Interviewer: The surface in question is a mostly helical face of a bacterial ribonuclease P protein component, and the binder covering it is a nanobody.

The target sequence is: MERLQSHRDFVTVLKRRRKAGGKDIVVHYLVPDDHHDDDDRTVHRRLGLAVSKSVGHAVTRNTVKRRFRVLARAHEDLLPAHCDIVLRAKPSAATASFASLDQQIAKAFATVAHKVAEA

The starting nanobody is: EVQLVESGGGLVQPGGSLRLSCTASGMVSSIDYMGWYRQAPGNQRELAATIFEGGKLYYADSVKGRFTISRDKNTVYLQMNSLKPEDTAVYYCHLYKEYSPYRDDSYWGQGTQVTVSS

The predicted pose of the binder on its target:
Amino acid sequence: MERLQSHRDFVTVLKRRRKAGGKDIVVHYLVPDDHHDDDDRTVHRRLGLAVSKSVGHAVTRNTVKRRFRVLARAHEDLLPAHCDIVLRAKPSAATASFASLDQQIAKAFATVAHKVAEA
Amino acid sequence: EVQLVESGGGLVQPGGSLRLSCTASGMVSSIDYMGWYRQAPGNQRELAATIFEGGKLYYADSVKGRFTISRDKNTVYLQMNSLKPEDTAVYYCHLYKEYSPYRDDSYWGQGTQVTVSS
Repeated sequence: MERLQSHRDFVTVLKRRRKAGGKDIVVHYLVPDDHHDDDDRTVHRRLGLAVSKSVGHAVTRNTVKRRFRVLARAHEDLLPAHCDIVLRAKPSAATASFASLDQQIAKAFATVAHKVAEA
Repeated sequence: EVQLVESGGGLVQPGGSLRLSCTASGMVSSIDYMGWYRQAPGNQRELAATIFEGGKLYYADSVKGRFTISRDKNTVYLQMNSLKPEDTAVYYCHLYKEYSPYRDDSYWGQGTQVTVSS
């Protein structure tokens, strides 16, 4: 999974207003419009993390970001092969257990795949 | 590249114990995270236990107090005590490595079957 690198790319994903939520997280998603940058034989997934100051101080935010990177990578195969994802922390993510975040991310990614398949 | 080999699964009676091991092979100079997931038939894969940054341990509520994760260099262990039929699953070793701010990878073992049956 690659990283979303620009503010514009974050805003583009968030403006689509397509999401799957959990108790402590929100997953925003976008399927890119065409395949001219993509090979059908390749996987193109990009991840952005949205962990605002409402989650806590810098040490807390960095801990939540690291947990999100590990867990998003662990469940990457549940996502569509071509998607942009913004994984957003609710303030309560700072106190959620690692096992709870694991379950929520897995469920949200599976929900994203289901919604993309129905679209 | 990096390969994970699990062992120690098997058939055991309820109340019994098993010890799983998983060894990372290949040139992995440091490992950020090692853990165990499990998947029962018809279910999604779920976290069982992990050893994370600085030796911090996390357990799923369903195994807390019965399972103990530990690590020695490139090998992670899962001691499973007081086993229940509900613990029947394929157990997968998981390794996460961050190589740079722009590159990370997850690695998975082949899985080892644990069956708890009366």

What does that surface offer?

Designer: A strip of arginines, Arg66, Arg67, Arg69 and Arg73, with Arg3 nearby, and nonpolar footholds at Val70, Ala74 and Phe98. Every structure and binding effect discussed here is computed, and none is measured. Numbering is sequential along each chain, with no antibody scheme.

Interviewer: The first round pairs Y59F in CDR2 with Y96K in CDR3. What happens?

Designer: The binder's Tyr59 only grazes target Ala99, while its Tyr96 rests against target Arg69, Val70 and Arg73. The pair ranks far worse than the start, and no reliable pose emerges. A positive lysine among arginines is a plausible cause, though either mutation could contribute.

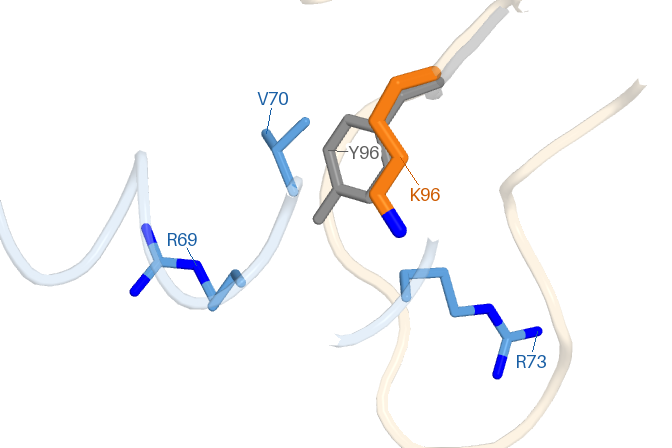
Y96K overlaid on the earlier pose near Arg69, Val70 and Arg73, with the old side chain gray, the new one orange and target residues blue. These views use one predicted model apiece and draw its polar contacts as dashes; some don't hold up in repeat predictions, and the text doesn't count them.

Interviewer: What about E53R with Y96F?

Designer: The binder's Glu53, in CDR2, forms a salt bridge with target Arg66, and Tyr96 sits as before. Predicted affinity decreases sharply, again without a trustworthy pose. Charge reversal beside Arg66 may be responsible, but I cannot separate it from losing the tyrosine hydroxyl.

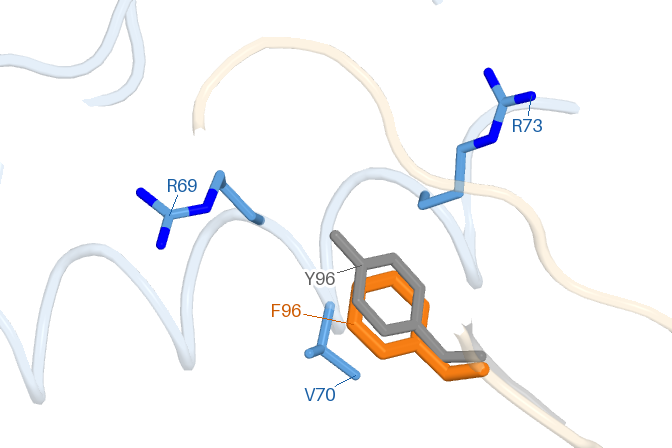
Y96F overlaid on the earlier pose beside target Arg69, Val70 and Arg73.

Interviewer: And F52V?

Designer: Phe52, in the binder's CDR2, just brushes target Arg66. The mutant is predicted to bind more tightly and becomes the working design. Valine makes no lasting contact with the target here, so the contacts leave the gain unexplained.

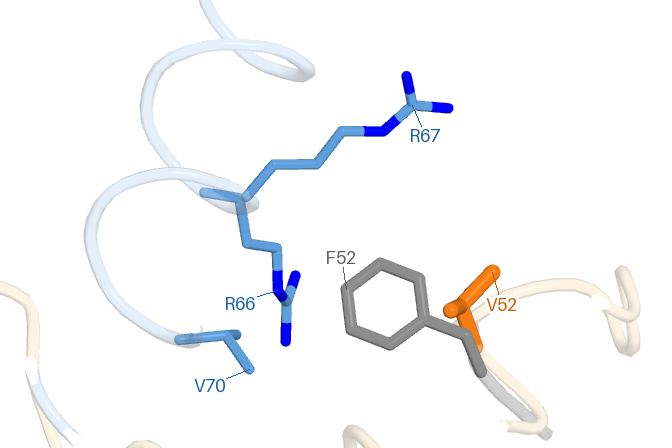
F52V with target Arg66, Arg67 and Val70.

Interviewer: What does Y96K do by itself?

Designer: In the working design, Tyr96 lies against target Val70 and Arg73. The mutant is a far poorer predicted binder, with no dependable pose. This mutation alone is therefore enough, probably because it removes a broad packing surface and brings positive charge to the arginines.

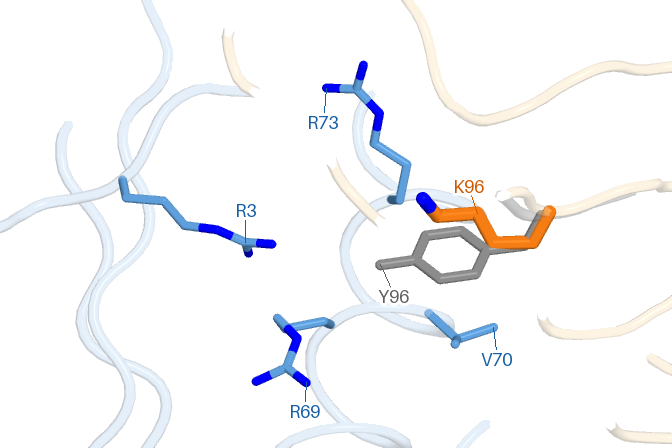
Y96K overlaid on the earlier pose near target Arg3, Arg69, Val70 and Arg73.

Interviewer: Next is D105W, in CDR3.

Designer: The binder's Asp105 makes a salt bridge with target Arg73. Predicted affinity is essentially unchanged, so the aspartate stays. Tryptophan hardly reaches Arg73, which suggests the bridge is dispensable, although small contact shifts elsewhere may compensate.

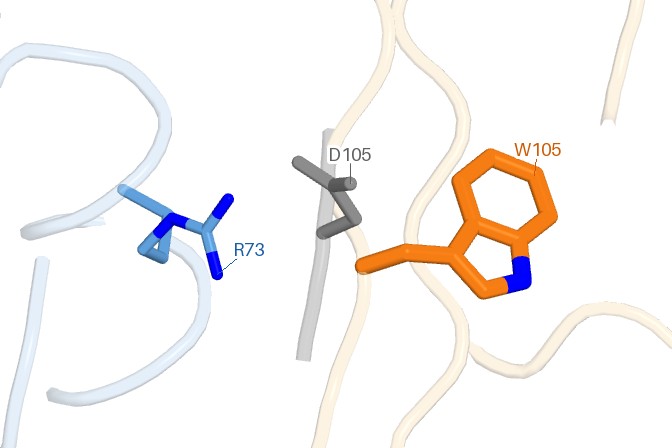
D105W beside target Arg73.

Interviewer: And its neighbour, with D104S?

Designer: Asp104 forms salt bridges to target Arg3 and Arg73, packs against Arg73 and hydrogen-bonds to it through the backbone. The mutant ranks better and is the new working design. Serine keeps the backbone bond and adds a side-chain hydrogen bond to Arg73, while binder Glu98 settles against target Arg69. A neutral polar group may satisfy Arg73 at a lower cost of shedding water than a charged one.

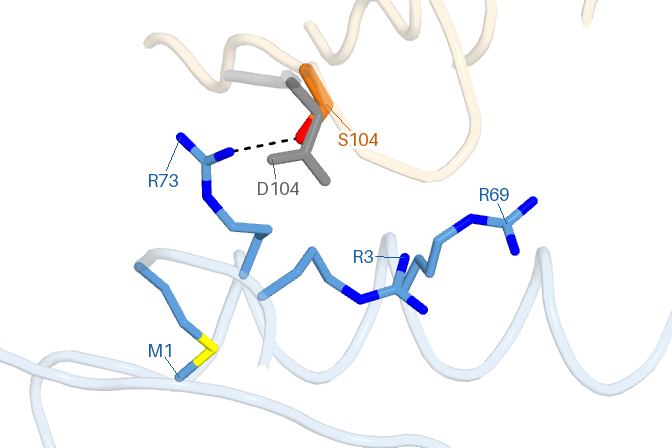
D104S among target Met1, Arg3, Arg69 and Arg73.

Interviewer: How does Y33M fare in CDR1?

Designer: The binder's Tyr33 sits against target Val70 and Phe98. With methionine, the design is predicted to bind much more weakly. It touches the same two residues, so the partners alone do not explain the drop. I infer that a flat, rigid ring fills this space better than a flexible chain.

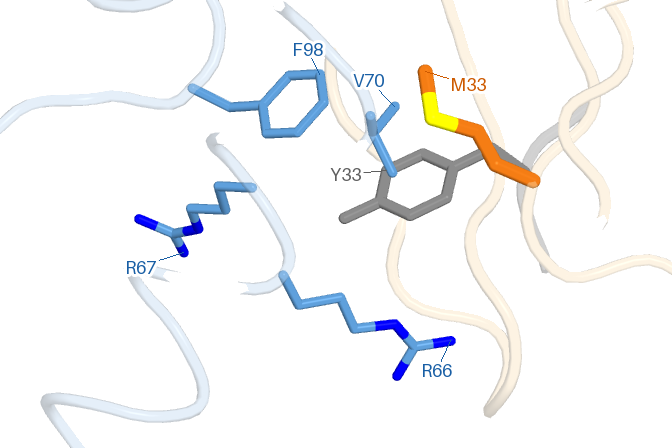
Y33M near target Arg66, Arg67, Val70 and Phe98.

Interviewer: What about Y58L, in CDR2?

Designer: Tyr58 hydrogen-bonds to target Arg67 and leans on Phe98. This round ranks worse. Leucine still meets Phe98, but its side chain cannot hydrogen-bond, which suggests that this position needs a polar group as well as packing.

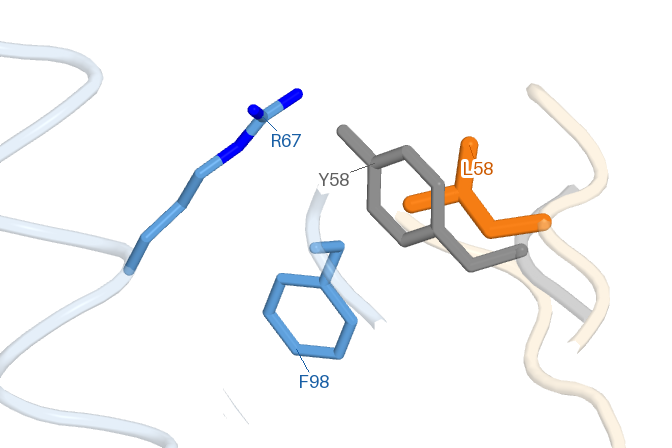
Y58L with target Arg67 and Phe98.

Interviewer: And P101G, in CDR3?

Designer: The backbone of binder Pro101 hydrogen-bonds to target Arg3. The ranking stays about level, and proline is retained. Glycine has no persistent target contact, so that bond seems to contribute little.

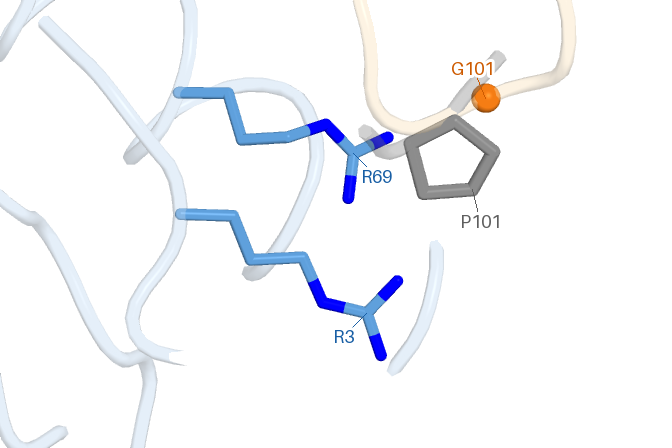
P101G near target Arg3 and Arg69.

Interviewer: Now T50Y and Y58D come together in CDR2.

Designer: Both old residues touch target Phe98, and Tyr58 also has its bond to Arg67. Predicted affinity increases, and both mutations enter the working design. Tyr50 packs against Phe98, as does Asp58, which also hydrogen-bonds to the backbone of target Phe98 and Ala99. Binder Val52 now reaches Phe98 too, while binder Asp32 loses its salt bridge to Arg66. An aromatic contact beside a backbone anchor may suit this patch, but neither mutation can be credited alone.

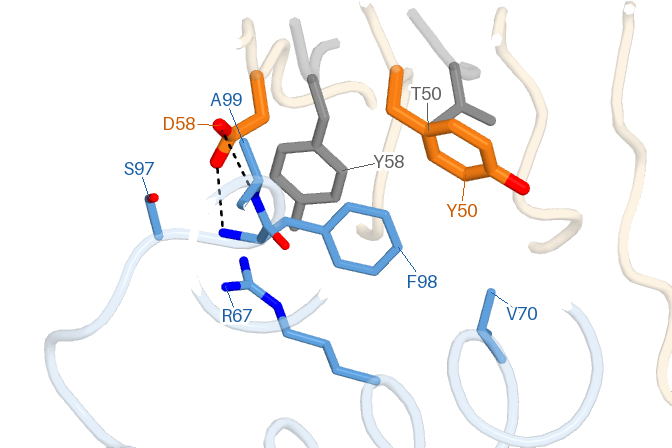
T50Y and Y58D with target Arg67, Val70, Ser97, Phe98 and Ala99.

Interviewer: What happens with Y96R?

Designer: The binder's Tyr96 is nestled against target Arg69, Val70 and Arg73. The mutant ranks far worse, and no convincing pose is found. Arginine has a flat end that can stack, but, as with lysine, its charge probably makes it a poor fit between target arginines.

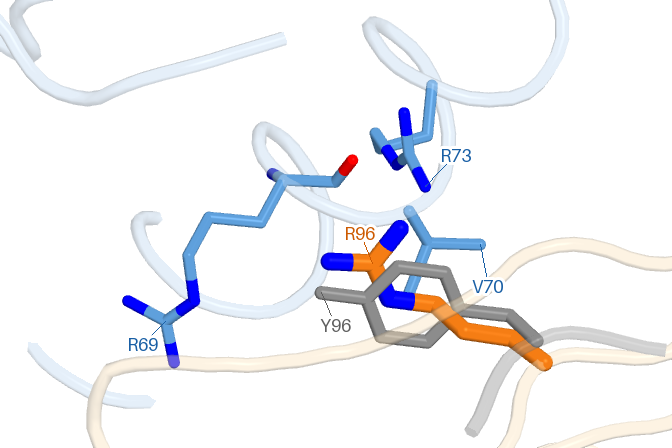
Y96R overlaid on the earlier pose beside target Arg69, Val70 and Arg73.

Interviewer: And Y50N with Y96H?

Designer: Tyr50 lies on target Phe98, and Tyr96 has those same three partners. The combination is a poorer predicted binder. Asn50 still touches Phe98, and His96 keeps Val70 and Arg73 but loses Arg69. Both side chains are smaller, so reduced packing at either site could account for it.

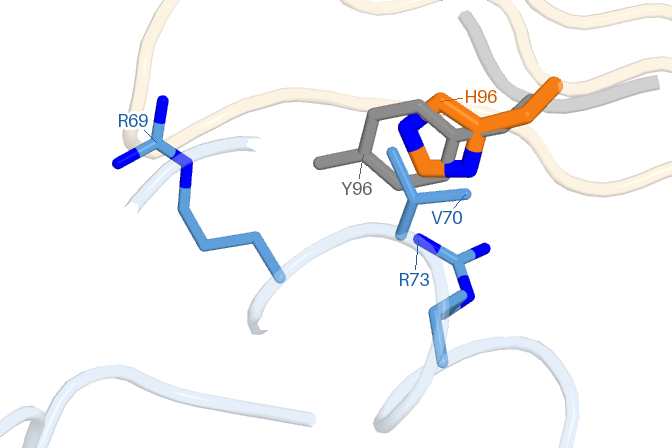
Y96H with target Arg69, Val70 and Arg73.

Interviewer: What about Y33F with Y50F?

Designer: The binder's Tyr33 now contacts target Arg66, Val70 and Phe98, and Tyr50 contacts Phe98. The pair is predicted to bind about as tightly as the working design and is not carried forward. Both phenylalanines keep those partners, implying that the rings matter more than the hydroxyls. That fits the methionine result at position 33.

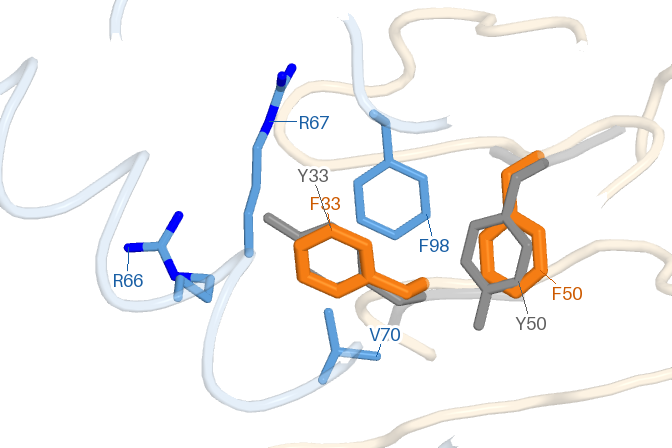
Y33F and Y50F near target Arg66, Arg67, Val70 and Phe98.

Interviewer: How about V52Y with D105Y?

Designer: Val52 touches target Phe98, and Asp105 has its salt bridge to Arg73. The ranking hardly moves, so neither is kept. Tyr52 also meets Phe98, while Tyr105 finds no regular partner. Unless the effects cancel, position 52 can accommodate a ring in this design, and the bridge again looks optional.

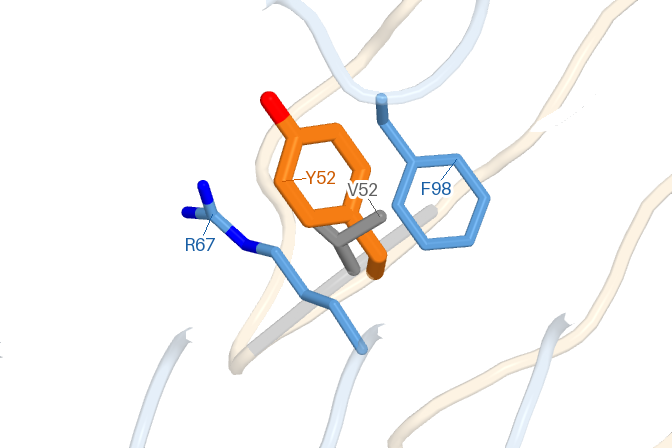
V52Y beside target Arg67 and Phe98.

Interviewer: What does D58F do?

Designer: The binder's Asp58 packs against target Phe98 and bonds to the backbone there and at Ala99. The mutant is predicted to bind more weakly. Phenylalanine touches Arg67, Ser97 and Phe98 but gives up the hydrogen bonds. As with leucine, nonpolar contact apparently cannot replace them.

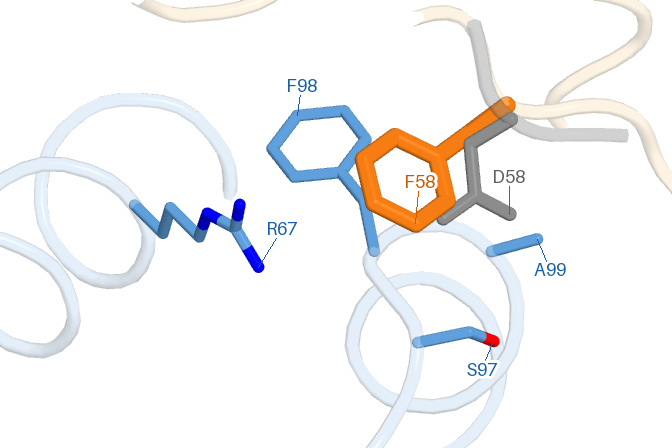
D58F among target Arg67, Ser97, Phe98 and Ala99.

Interviewer: And S104N?

Designer: At this stage, binder Ser104 holds target Arg73 through a backbone hydrogen bond. Predicted affinity is much the same, and serine stays. Asparagine preserves that bond and adds one from its side chain, so either neutral polar residue seems adequate.

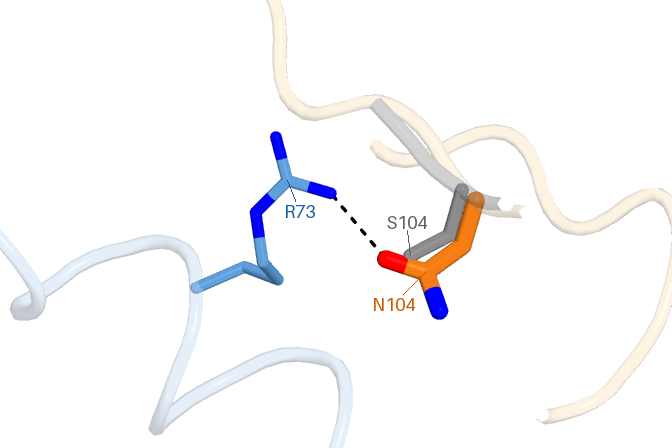
S104N beside target Arg73.

Interviewer: What about S106Y, in CDR3?

Designer: The binder's Ser106 rests against target Arg73. The mutant ranks about the same and is not adopted. Tyrosine keeps that contact and hydrogen-bonds to target Glu76 and the Met1 backbone, but binder Ser104 loses its backbone bond to Arg73. The gains and the loss may offset each other.

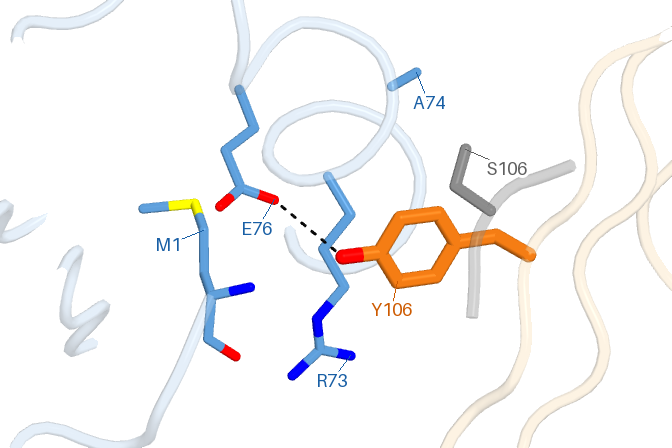
S106Y with target Met1, Arg73, Ala74 and Glu76.

Interviewer: Which design comes out best overall?

Designer: The one carrying F52V, D104S, T50Y and Y58D. It ranks far better than the start, and its interface is predicted with confidence.

Its sequence is: EVQLVESGGGLVQPGGSLRLSCTASGMVSSIDYMGWYRQAPGNQRELAAYIVEGGKLDYADSVKGRFTISRDKNTVYLQMNSLKPEDTAVYYCHLYKEYSPYRSDSYWGQGTQVTVSS

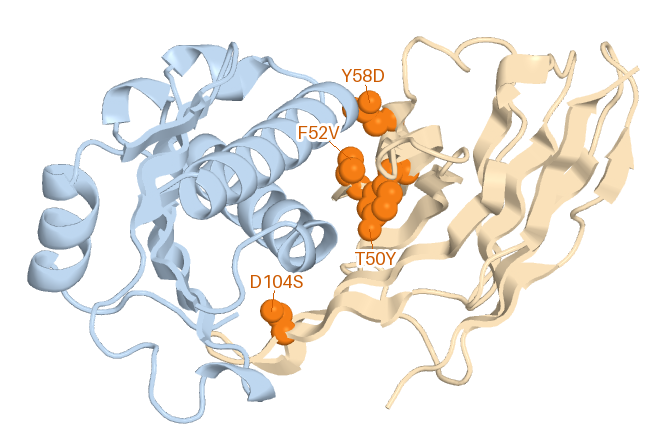
The whole final complex, with the target pale blue, the binder pale orange and the side chains that differ from the start as orange spheres.

Interviewer: So what does this target want from a binder?

Designer: The predictions favor aromatic packing across target Val70 and Phe98. That means a ring at binder position 33, either tyrosine or phenylalanine, and tyrosine at 96, lying against Val70, Arg69 and Arg73. Beside Phe98, they favor a hydrogen-bonding side chain at 58, with the best result from Asp58 paired with an aromatic at 50. At 104, neutral serine or asparagine suits Arg73.

In the final model, binder Glu53 and Glu98 pair with the arginine strip, while framework residues Tyr37, Arg45, Leu47 and Trp108 support the interface around target Ala74 and Asp102, though none of these is mutated alone. Positions 101, 105 and 106 appear tolerant, and extra salt bridges or contacts do not guarantee a better prediction. The things to avoid are positive charge at 96, a flexible chain in place of the ring at 33, and a purely nonpolar side chain at 58.